# Substitutions in a minibinder against a uracil-DNA glycosylase-like domain

The target was a uracil-DNA glycosylase-like domain-containing protein.

Target sequence: MPISKLKRDLSACTICKDRFAATRTRHGPRPIVWFDKGARLLIASQAPGARAHDGGRPFIDPSGNRLRDWMGVDGDTFYDRSRVAIVPMAFCFPGYNAQGSDLPPPPVCAKTWRADILEQLPDIRLTLLIGGYAQKYHLGGDATSVTDTVARWRDHAPAIIPLPHPSWRNTAWIKRNPWFETELLPVLKSRVKEALAP

Starting binder sequence: SRKREVLQALAAYKRAFENIGKPSAEKAERKAQAALAKYGIVSDMLDSIMSLVDKKGVTDFSEFFDKHIDEIDLTEEQKEILKDALQ

Predicted complex (target, then binder):
């Protein structure tokens, strides 16, 4: 299947229509599709947040600022679909639960789309696994807690680097795990630069 | 008052992440989130608020909002929700 047809079909997806209508926001599906063929870097993230849903662009919140800082890239590089493919476990904002927290990515989204999308991205040299959902999908039984999986990042190098979510929620985690900033982040920046080199 | 409840819930929310990994912290987090959601303060807004709180190293939310509310990465609609909640 040509990547253009796959992107059109994905962009028109309404599988989760009733699911989202039953959430606090009562929103409709809006798949955030941000990849193209030829990309060498894959960001395997969780799902769009409300801000991405409203703006039609992934990672336009403070967690995106932190992720770009970790990667050592600017916005022009990060959002260049021909270089960086942003492929979350679910392409739509899943909504909020009763407590105002983001709902998890619906499993049906990855089950429907992920394998076909990844087949259309043969040039990927580096995959970043942002958080437990992406880690479980891509690493299977090797994925345990996010802490343990990220701590074992060397086992997956050079092609895969697991990361915690770049949310402020993980600031305390980063402080408790100083090897993340002193050991992992320098390698991440080097691997990202290498993957994106001409 | 509404403002007092919101400030107390934000403080409890922040403290929950200082105690991350404990079962009581998860309950405290959910309770604080639910209290804030009553005033329209949902996770997207909390992420922006707490990201700036974390960057500034602030311990007093009342003083933080007095000085920095317009610096928080929020939409205009979200700023109005927050300002209404703090009245």
């Amino acid at each position: 299947m040509p990547i253009s047809k796959l992107k059109r079909d994905l962009s028109a997806c309404t599988i989760c229509k009733d699911r989202f209508a039953a959430t606090r926001t009562r929103h409709g599906p809006r798949p955030i599709v941000w990849f193209d063929k030829g990309a060498r870097l894959l960001i395997a993230s969780q799902a769009p947040g409300a801000r991405a849903h409203d703006g039609g662009r992934p990672f336009i919140d403070p967690s995106g600022n932190r992720l770009r800082d970790w990667m050592g890239v600017d916005g022009d590089t990060f959002y260049d679909r021909s270089r960086v493919a942003i492929v979350p476990m679910a392409f739509c904002f899943p909504g909020y639960n009763a407590q105002g927290s983001d709902l998890p990515p619906p499993p049906v989204c990855a089950k429907t789309w992920r394998a076909d999308i990844l087949e259309q991205l043969p040039d990927i040299r580096l995959t970043l696994l942002i958080g437990g959902y992406a880690q479980k999908y891509h690493l299977g039984g090797d994925a345990t807690s996010v802490t343990d999986t990220v701590a074992r990042w060397r086992d997956h190098a050079p092609a895969i680097i697991p990361l915690p979510h770049p949310s402020w929620r993980n600031t305390a985690w980063i402080k408790r795990n100083p090897w993340f900033e002193t050991e992992l982040l320098p390698v991440l920046k080097s691997r990202v630069k290498e993957a994106l080199a001409p | 008052s509404r403002k007092r409840e919101v400030l107390q819930a934000l403080a409890a929310y922040k403290r929950a992440f200082e105690n991350i990994g404990k079962p009581s912290a998860e309950k405290a987090e959910r309770k604080a989130q639910a209290a804030l959601a009553k005033y329209g303060i949902v996770s997207d807004m909390l992420d922006s608020i707490m990201s700036l709180v974390d960057k500034k190293g602030v311990t007093d939310f009342s003083e933080f909002f007095d000085k920095h509310i317009d610096e928080i990465d929020l939409t205009e609609e979200q700023k109005e929700i927050l300002k209404d909640a703090l009245q």

All structures and changes in binding were predicted computationally, and none was confirmed by measurement.

## Ile20→Leu

The Ile20→Leu mutant was predicted to keep the binding strength of the starting design, which remained the incumbent. Either side chain at this binder loop position only grazed target Arg169 and Arg176, so rearranging its branches probably mattered little.

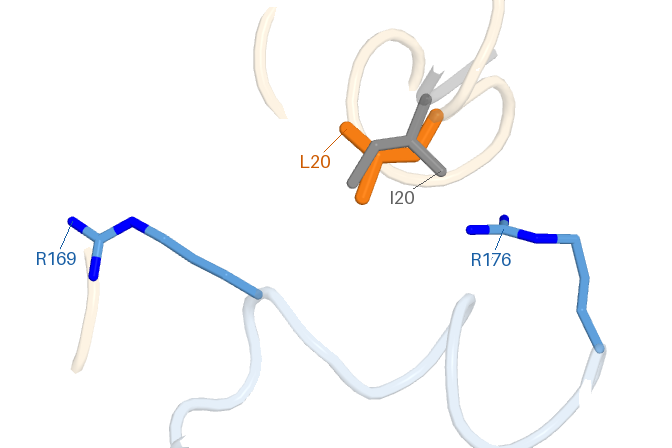
Ile20→Leu is shown with the old side chain in gray, the new one in orange, and target Arg169 and Arg176 in blue. Throughout, dashed lines are the polar contacts of just the one model drawn; a bond that most other predictions lack is treated as absent in the text.

## Ser1→Asn + Ser43→Gly + Ser48→Asp

As a result of Ser1→Asn + Ser43→Gly + Ser48→Asp, predicted affinity was lost. In binder helix 3, Gly43 kept the main-chain hydrogen bond to target Gly100 but lacked the serine's side-chain bonds to Gly100 and Asp102. Binder Asp48 touched target Pro62 and replaced a hydrogen bond to Arg51 with a salt bridge, while binder Asp44 lost its own bridge to that arginine. Position 1 made no stable contact. The missing hydroxyl at 43 was one plausible cause.

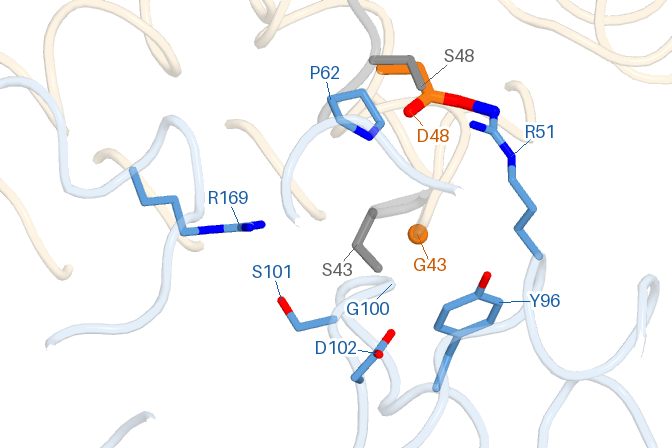
Ser43→Gly and Ser48→Asp are shown with target Arg51, Pro62, Gly100 and Asp102.

## Phe17→Ala

Modelled engagement of the target intensified greatly with Phe17→Ala, and this mutant became the incumbent. In binder helix 1, phenylalanine had rested against target Trp168 and Arg169, whereas alanine touched only Trp168. Hydrogen bonds formed from the binder Ile20 backbone to target Arg176 and from binder Asp54 to target Trp168, and binder Gln33 reached target Gln99. Binder Tyr13 and Asp47 lost their polar links to target Arg169, and binder Asp54 left target Thr171. The bulky ring may have kept the surrounding surfaces from settling together.

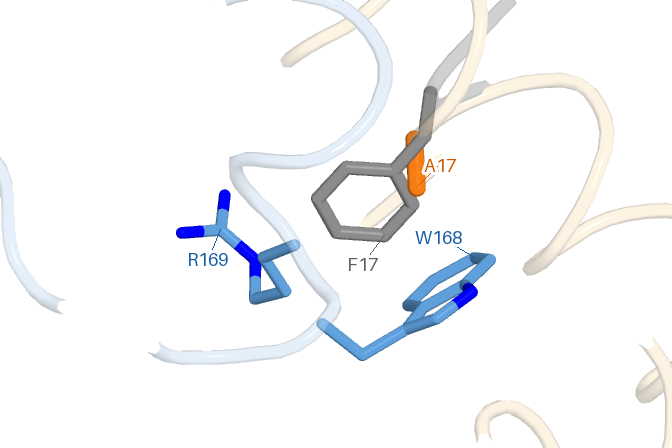
Phe17→Ala is shown with target Trp168 and Arg169.

## Ser51→Lys

Relative to the incumbent, Ser51→Lys made the predicted interaction weaker. The helix 3 serine lightly touched target Pro62 and Trp168. Lysine added only a glancing contact with target Asn65, while binder Ile20 reached target Trp173. These contacts did not explain the loss, although an unpaired charge may have been costly.

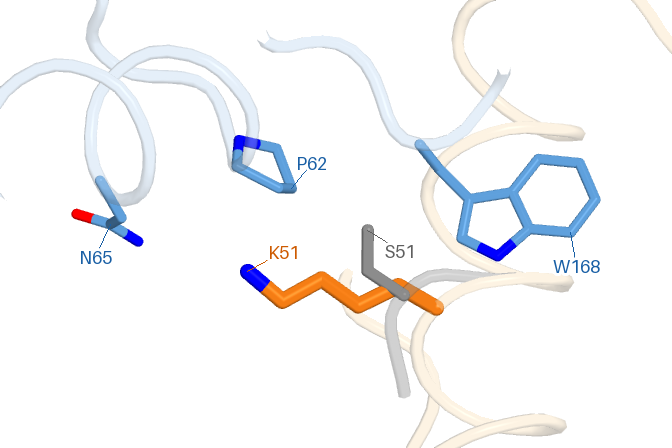
Ser51→Lys is shown with target Pro62, Asn65 and Trp168.

## Gln33→Val + Ser43→Asn + Thr75→Lys

Introducing Gln33→Val + Ser43→Asn + Thr75→Lys decreased computed affinity. In binder helix 2, Val33 touched target Gly100 but gave up contact with Gln99 and the hydrogen bond to Ser101. Binder Asn43 lay against target Asp102 without any of the serine's hydrogen bonds. Lys75, in a binder loop, formed a salt bridge with target Asp54, which apparently could not offset the bonds lost along the target's Gly100 loop.

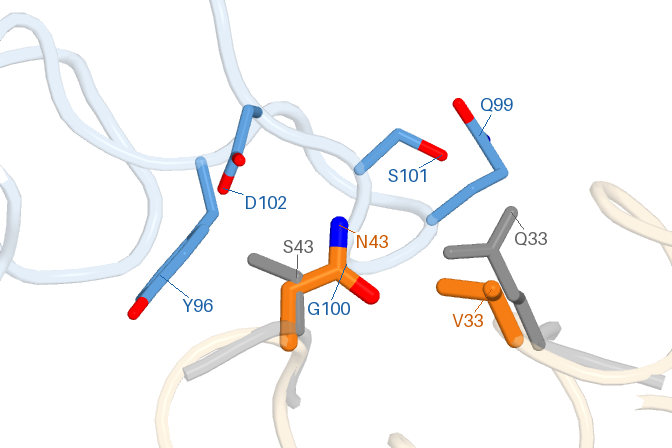
Ser43→Asn and Gln33→Val are shown with target Gln99, Gly100, Ser101 and Asp102.

## Gln33→Tyr + Ala34→Leu + Ser51→Ala

The predicted effect of Gln33→Tyr + Ala34→Leu + Ser51→Ala on binding was strongly unfavorable. Binder Tyr33 and Leu34 both leaned on target Gln99, but the hydrogen bond from position 33 to target Ser101 disappeared. Binder Ala51 kept the serine's faint contacts. The lost bond or the added bulk on helix 2 could have contributed, though neither was tested alone.

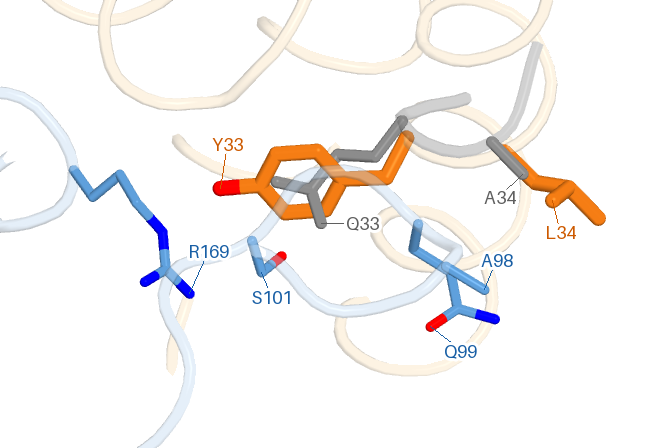
Gln33→Tyr and Ala34→Leu are shown with target Ala98, Gln99, Ser101 and Arg169.

## Asp44→Leu

The modelled interaction of the Asp44→Leu mutant lost much strength against the incumbent. The helix 3 aspartate had formed a salt bridge with target Arg51 despite lying near the like-charged target Asp61. Leucine made nonpolar contact with target Ala50, Arg51 and Asp61, but the bridge vanished, as did the hydrogen bond from binder Ser48 to Arg51. Covering charged groups with hydrocarbon probably cost more than relieving the repulsion gained.

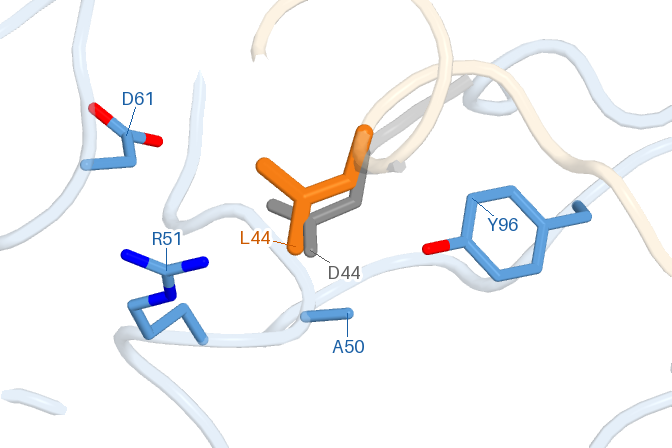
Asp44→Leu is shown with target Ala50, Arg51, Asp61 and Tyr96.

## Glu29→Met

As a result of Glu29→Met, predicted affinity was neither gained nor lost, and the incumbent stood. The helix 2 glutamate's salt bridge with target Arg169 gave way to a slight touch, suggesting that this ion pair contributed little net benefit.

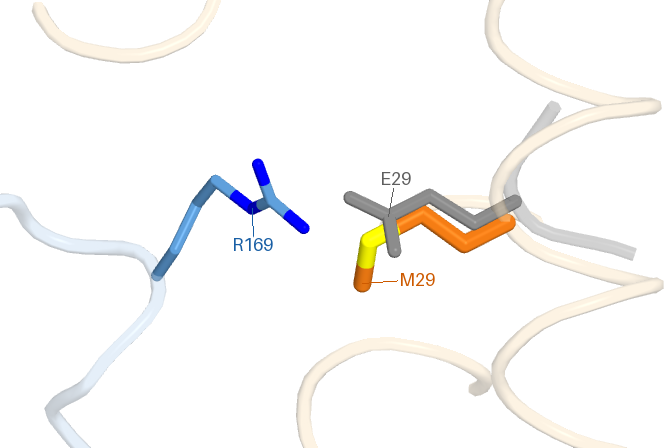
Glu29→Met is shown with target Arg169.

## Asp47→Thr

Computed engagement waned sharply with Asp47→Thr. The helix 3 aspartate had only brushed target Ser167, Trp168 and Arg169, and threonine was similarly loose against Asp61 and Trp168. Elsewhere, binder Lys14 left target Trp168, and binder Ile20 and the Ser43 side chain lost hydrogen bonds to target Arg176 and Gly100, respectively. Other contacts formed, including a salt bridge from binder Asp54 to target Arg66. The local contacts did not explain so large a loss, which may have reflected a wider shift.

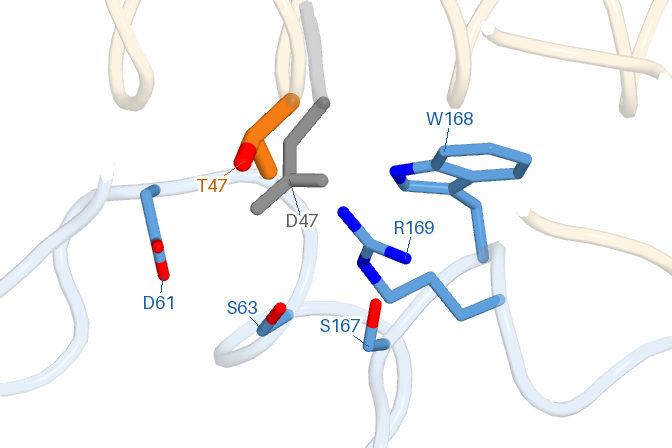
Asp47→Thr is shown with target Asp61, Ser167, Trp168 and Arg169.

## Asp44→Gln + Asp54→Val + Leu74→Glu

Relative to the incumbent, Asp44→Gln + Asp54→Val + Leu74→Glu made the predicted interaction much weaker. Binder Gln44 exchanged the salt bridge with target Arg51 for a hydrogen bond to its backbone, while Glu74 in the binder loop paired with its charge. Binder Val54 still touched target Trp168 but could not hydrogen-bond to it. Binder Lys14 and Ile20 again lost their contacts. The replacement salt bridge apparently did not compensate.

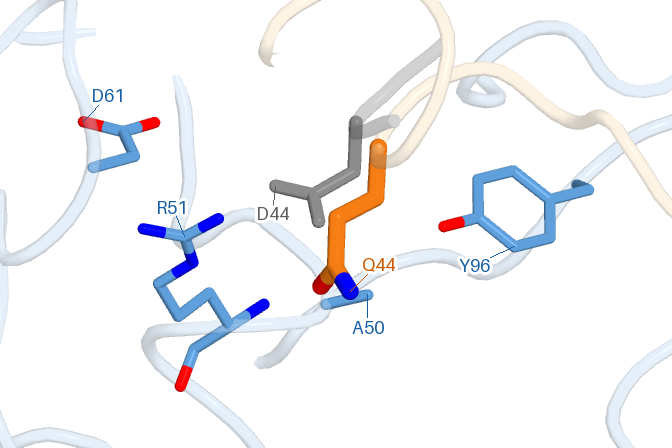
Asp44→Gln is shown with target Ala50, Arg51, Asp61 and Tyr96.

## Asp47→Phe + Asp73→Tyr + Leu74→Ser

Introducing Asp47→Phe + Asp73→Tyr + Leu74→Ser greatly decreased expected affinity. Binder Phe47 lay against target Trp168 and Arg169, and binder Tyr73 spread across target Arg51, Ile60, Asp61 and Pro62. Position 74 stayed marginal. However, the salt bridge from position 73 to target Arg51 was lost, along with the contact between binder Lys14 and target Trp168. Broader aromatic contact seemed a poor exchange for carboxylates near these arginines.

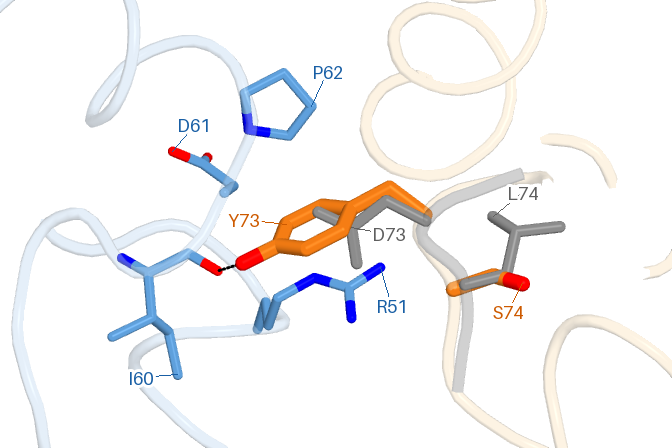
Asp73→Tyr and Leu74→Ser are shown with target Arg51, Ile60, Asp61 and Pro62.

## Glu29→Leu

Glu29→Leu was evaluated for its effect on binding, and the prediction was neutral, so it was not retained. Like methionine, leucine merely skimmed target Arg169, again suggesting that the salt bridge was dispensable.

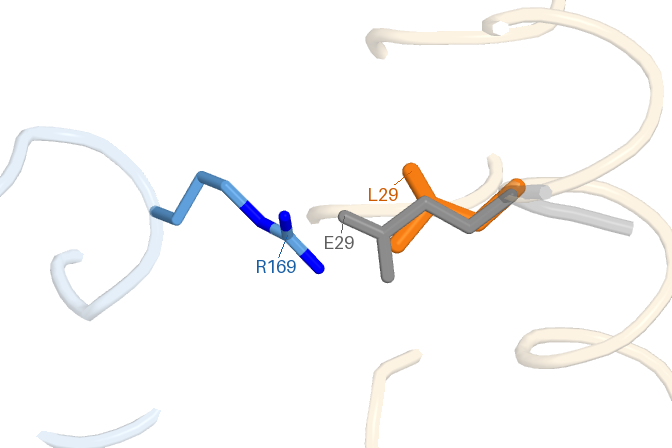
Glu29→Leu is shown with target Arg169.

## Tyr13→Glu + Asp44→Asn + Asp73→Gln

The computed interaction of the Tyr13→Glu + Asp44→Asn + Asp73→Gln mutant lost strength against the incumbent. In helix 1, position 13 traded ring contact with target Trp168 for a salt bridge with Arg169. Binder Asn44 hydrogen-bonded to target Tyr96, and binder Gln73 kept the backbone bond to target Arg51, but neither amide could maintain a salt bridge. Lost aromatic contact and lost charge pairing were both possible causes.

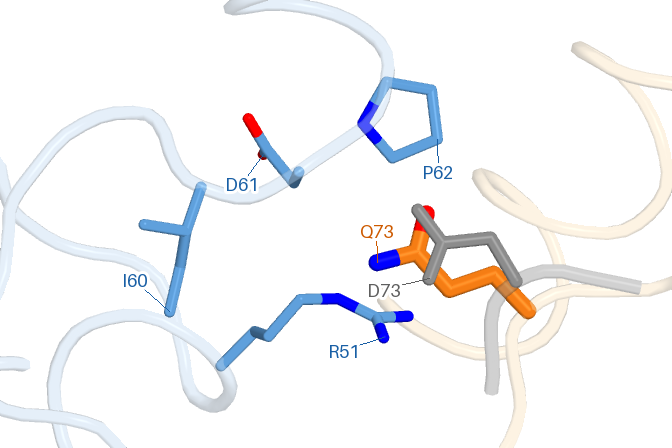
Asp73→Gln is shown with target Arg51, Ile60, Asp61 and Pro62.

## Glu29→Asp + Ala37→Phe + Gln78→Glu

As a result of Glu29→Asp + Ala37→Phe + Gln78→Glu, predicted affinity was gained, and this mutant became the incumbent. Binder Asp29 preserved the salt bridge with target Arg169. In helix 2, Phe37 lost the backbone hydrogen bond to target Arg24 but laid its ring against Arg24, Ala98, Gln99 and Gly100. In helix 5, Glu78 turned a faint contact with target Arg51 into a salt bridge, while binder Asp44 gave up its bridge and hydrogen-bonded to the target Ala50 backbone. Either the ring or the new ion pair may have helped, but their effects were not separated.

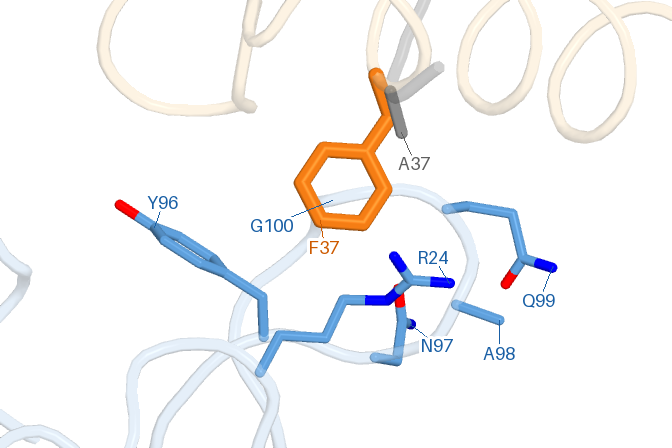
Ala37→Phe is shown with target Arg24, Ala98, Gln99 and Gly100.

## Lys14→Trp + Ile20→Trp + Ala34→Asn

Modelled engagement waned greatly with Lys14→Trp + Ile20→Trp + Ala34→Asn. Binder Trp14 still met target Trp168, binder Trp20 kept the backbone bond to target Arg176 while reaching Arg169, and position 34 remained peripheral. Binder Asp47 lost a hydrogen bond to target Ser167. These modest changes did not account for the size of the loss, although the large rings may have caused crowding.

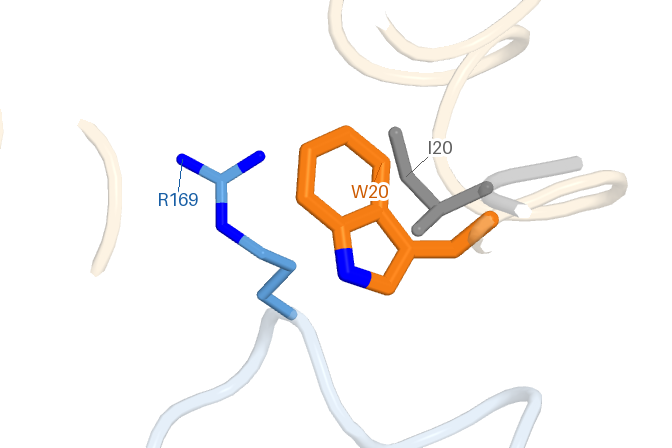
Ile20→Trp is shown with target Arg169.

## Ala17→Val

Relative to the incumbent, Ala17→Val made the predicted interaction neither stronger nor weaker, and alanine was retained. Valine touched both target Trp168 and Arg169, as phenylalanine had. This suggested that the ring's size, rather than contact with Arg169 itself, had been the liability.

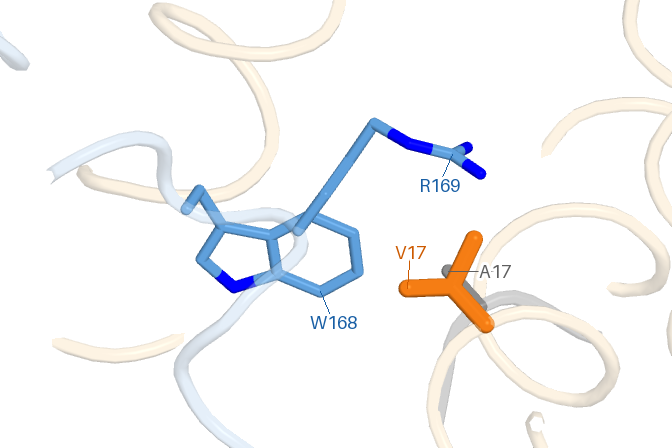
Ala17→Val is shown with target Trp168 and Arg169.

## Phe17→Ala + Glu29→Asp + Ala37→Phe + Gln78→Glu

The best design carried these four substitutions and was predicted to bind far better than the starting design.

Final binder sequence: SRKREVLQALAAYKRAAENIGKPSAEKADRKAQAALFKYGIVSDMLDSIMSLVDKKGVTDFSEFFDKHIDEIDLTEEEKEILKDALQ

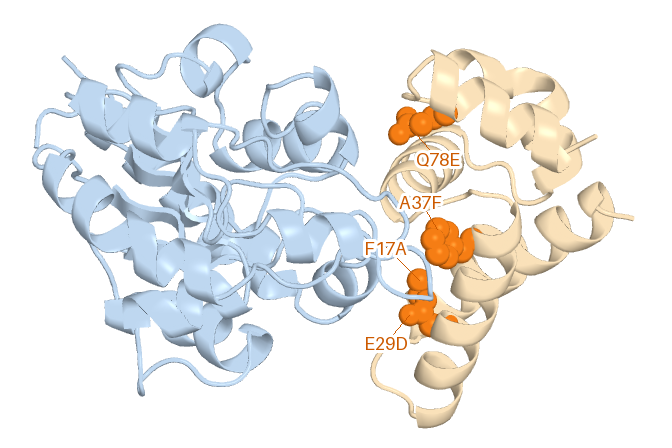
The final complex is shown with the target in pale blue, the binder in pale orange, and the side chains that differ from the start as orange spheres.

Around target Trp168, the predictions favored a small side chain, alanine or valine, at binder position 17, with Tyr13, Lys14, Met50 and Asp54 also contacting the indole. Along the target loop from Tyr96 to Asp102, they favored designs with hydrogen bonds from binder Gln33 and Ser43 and a ring at 37, although all this evidence came from combined substitutions. Near target Arg51, they favored acidic binder residues, with Asp73 and Glu78 forming salt bridges and Asp44 bonding to the adjacent backbone.

Binder position 29 tolerated losing its charge, and position 20 accepted leucine. The clearest residues to avoid, each predicted from a single substitution, were phenylalanine at 17, leucine at 44, threonine at 47 and lysine at 51. Every mutant that replaced binder Ser43, Asp44 or Asp47 was predicted to bind less well, even when it made new contacts.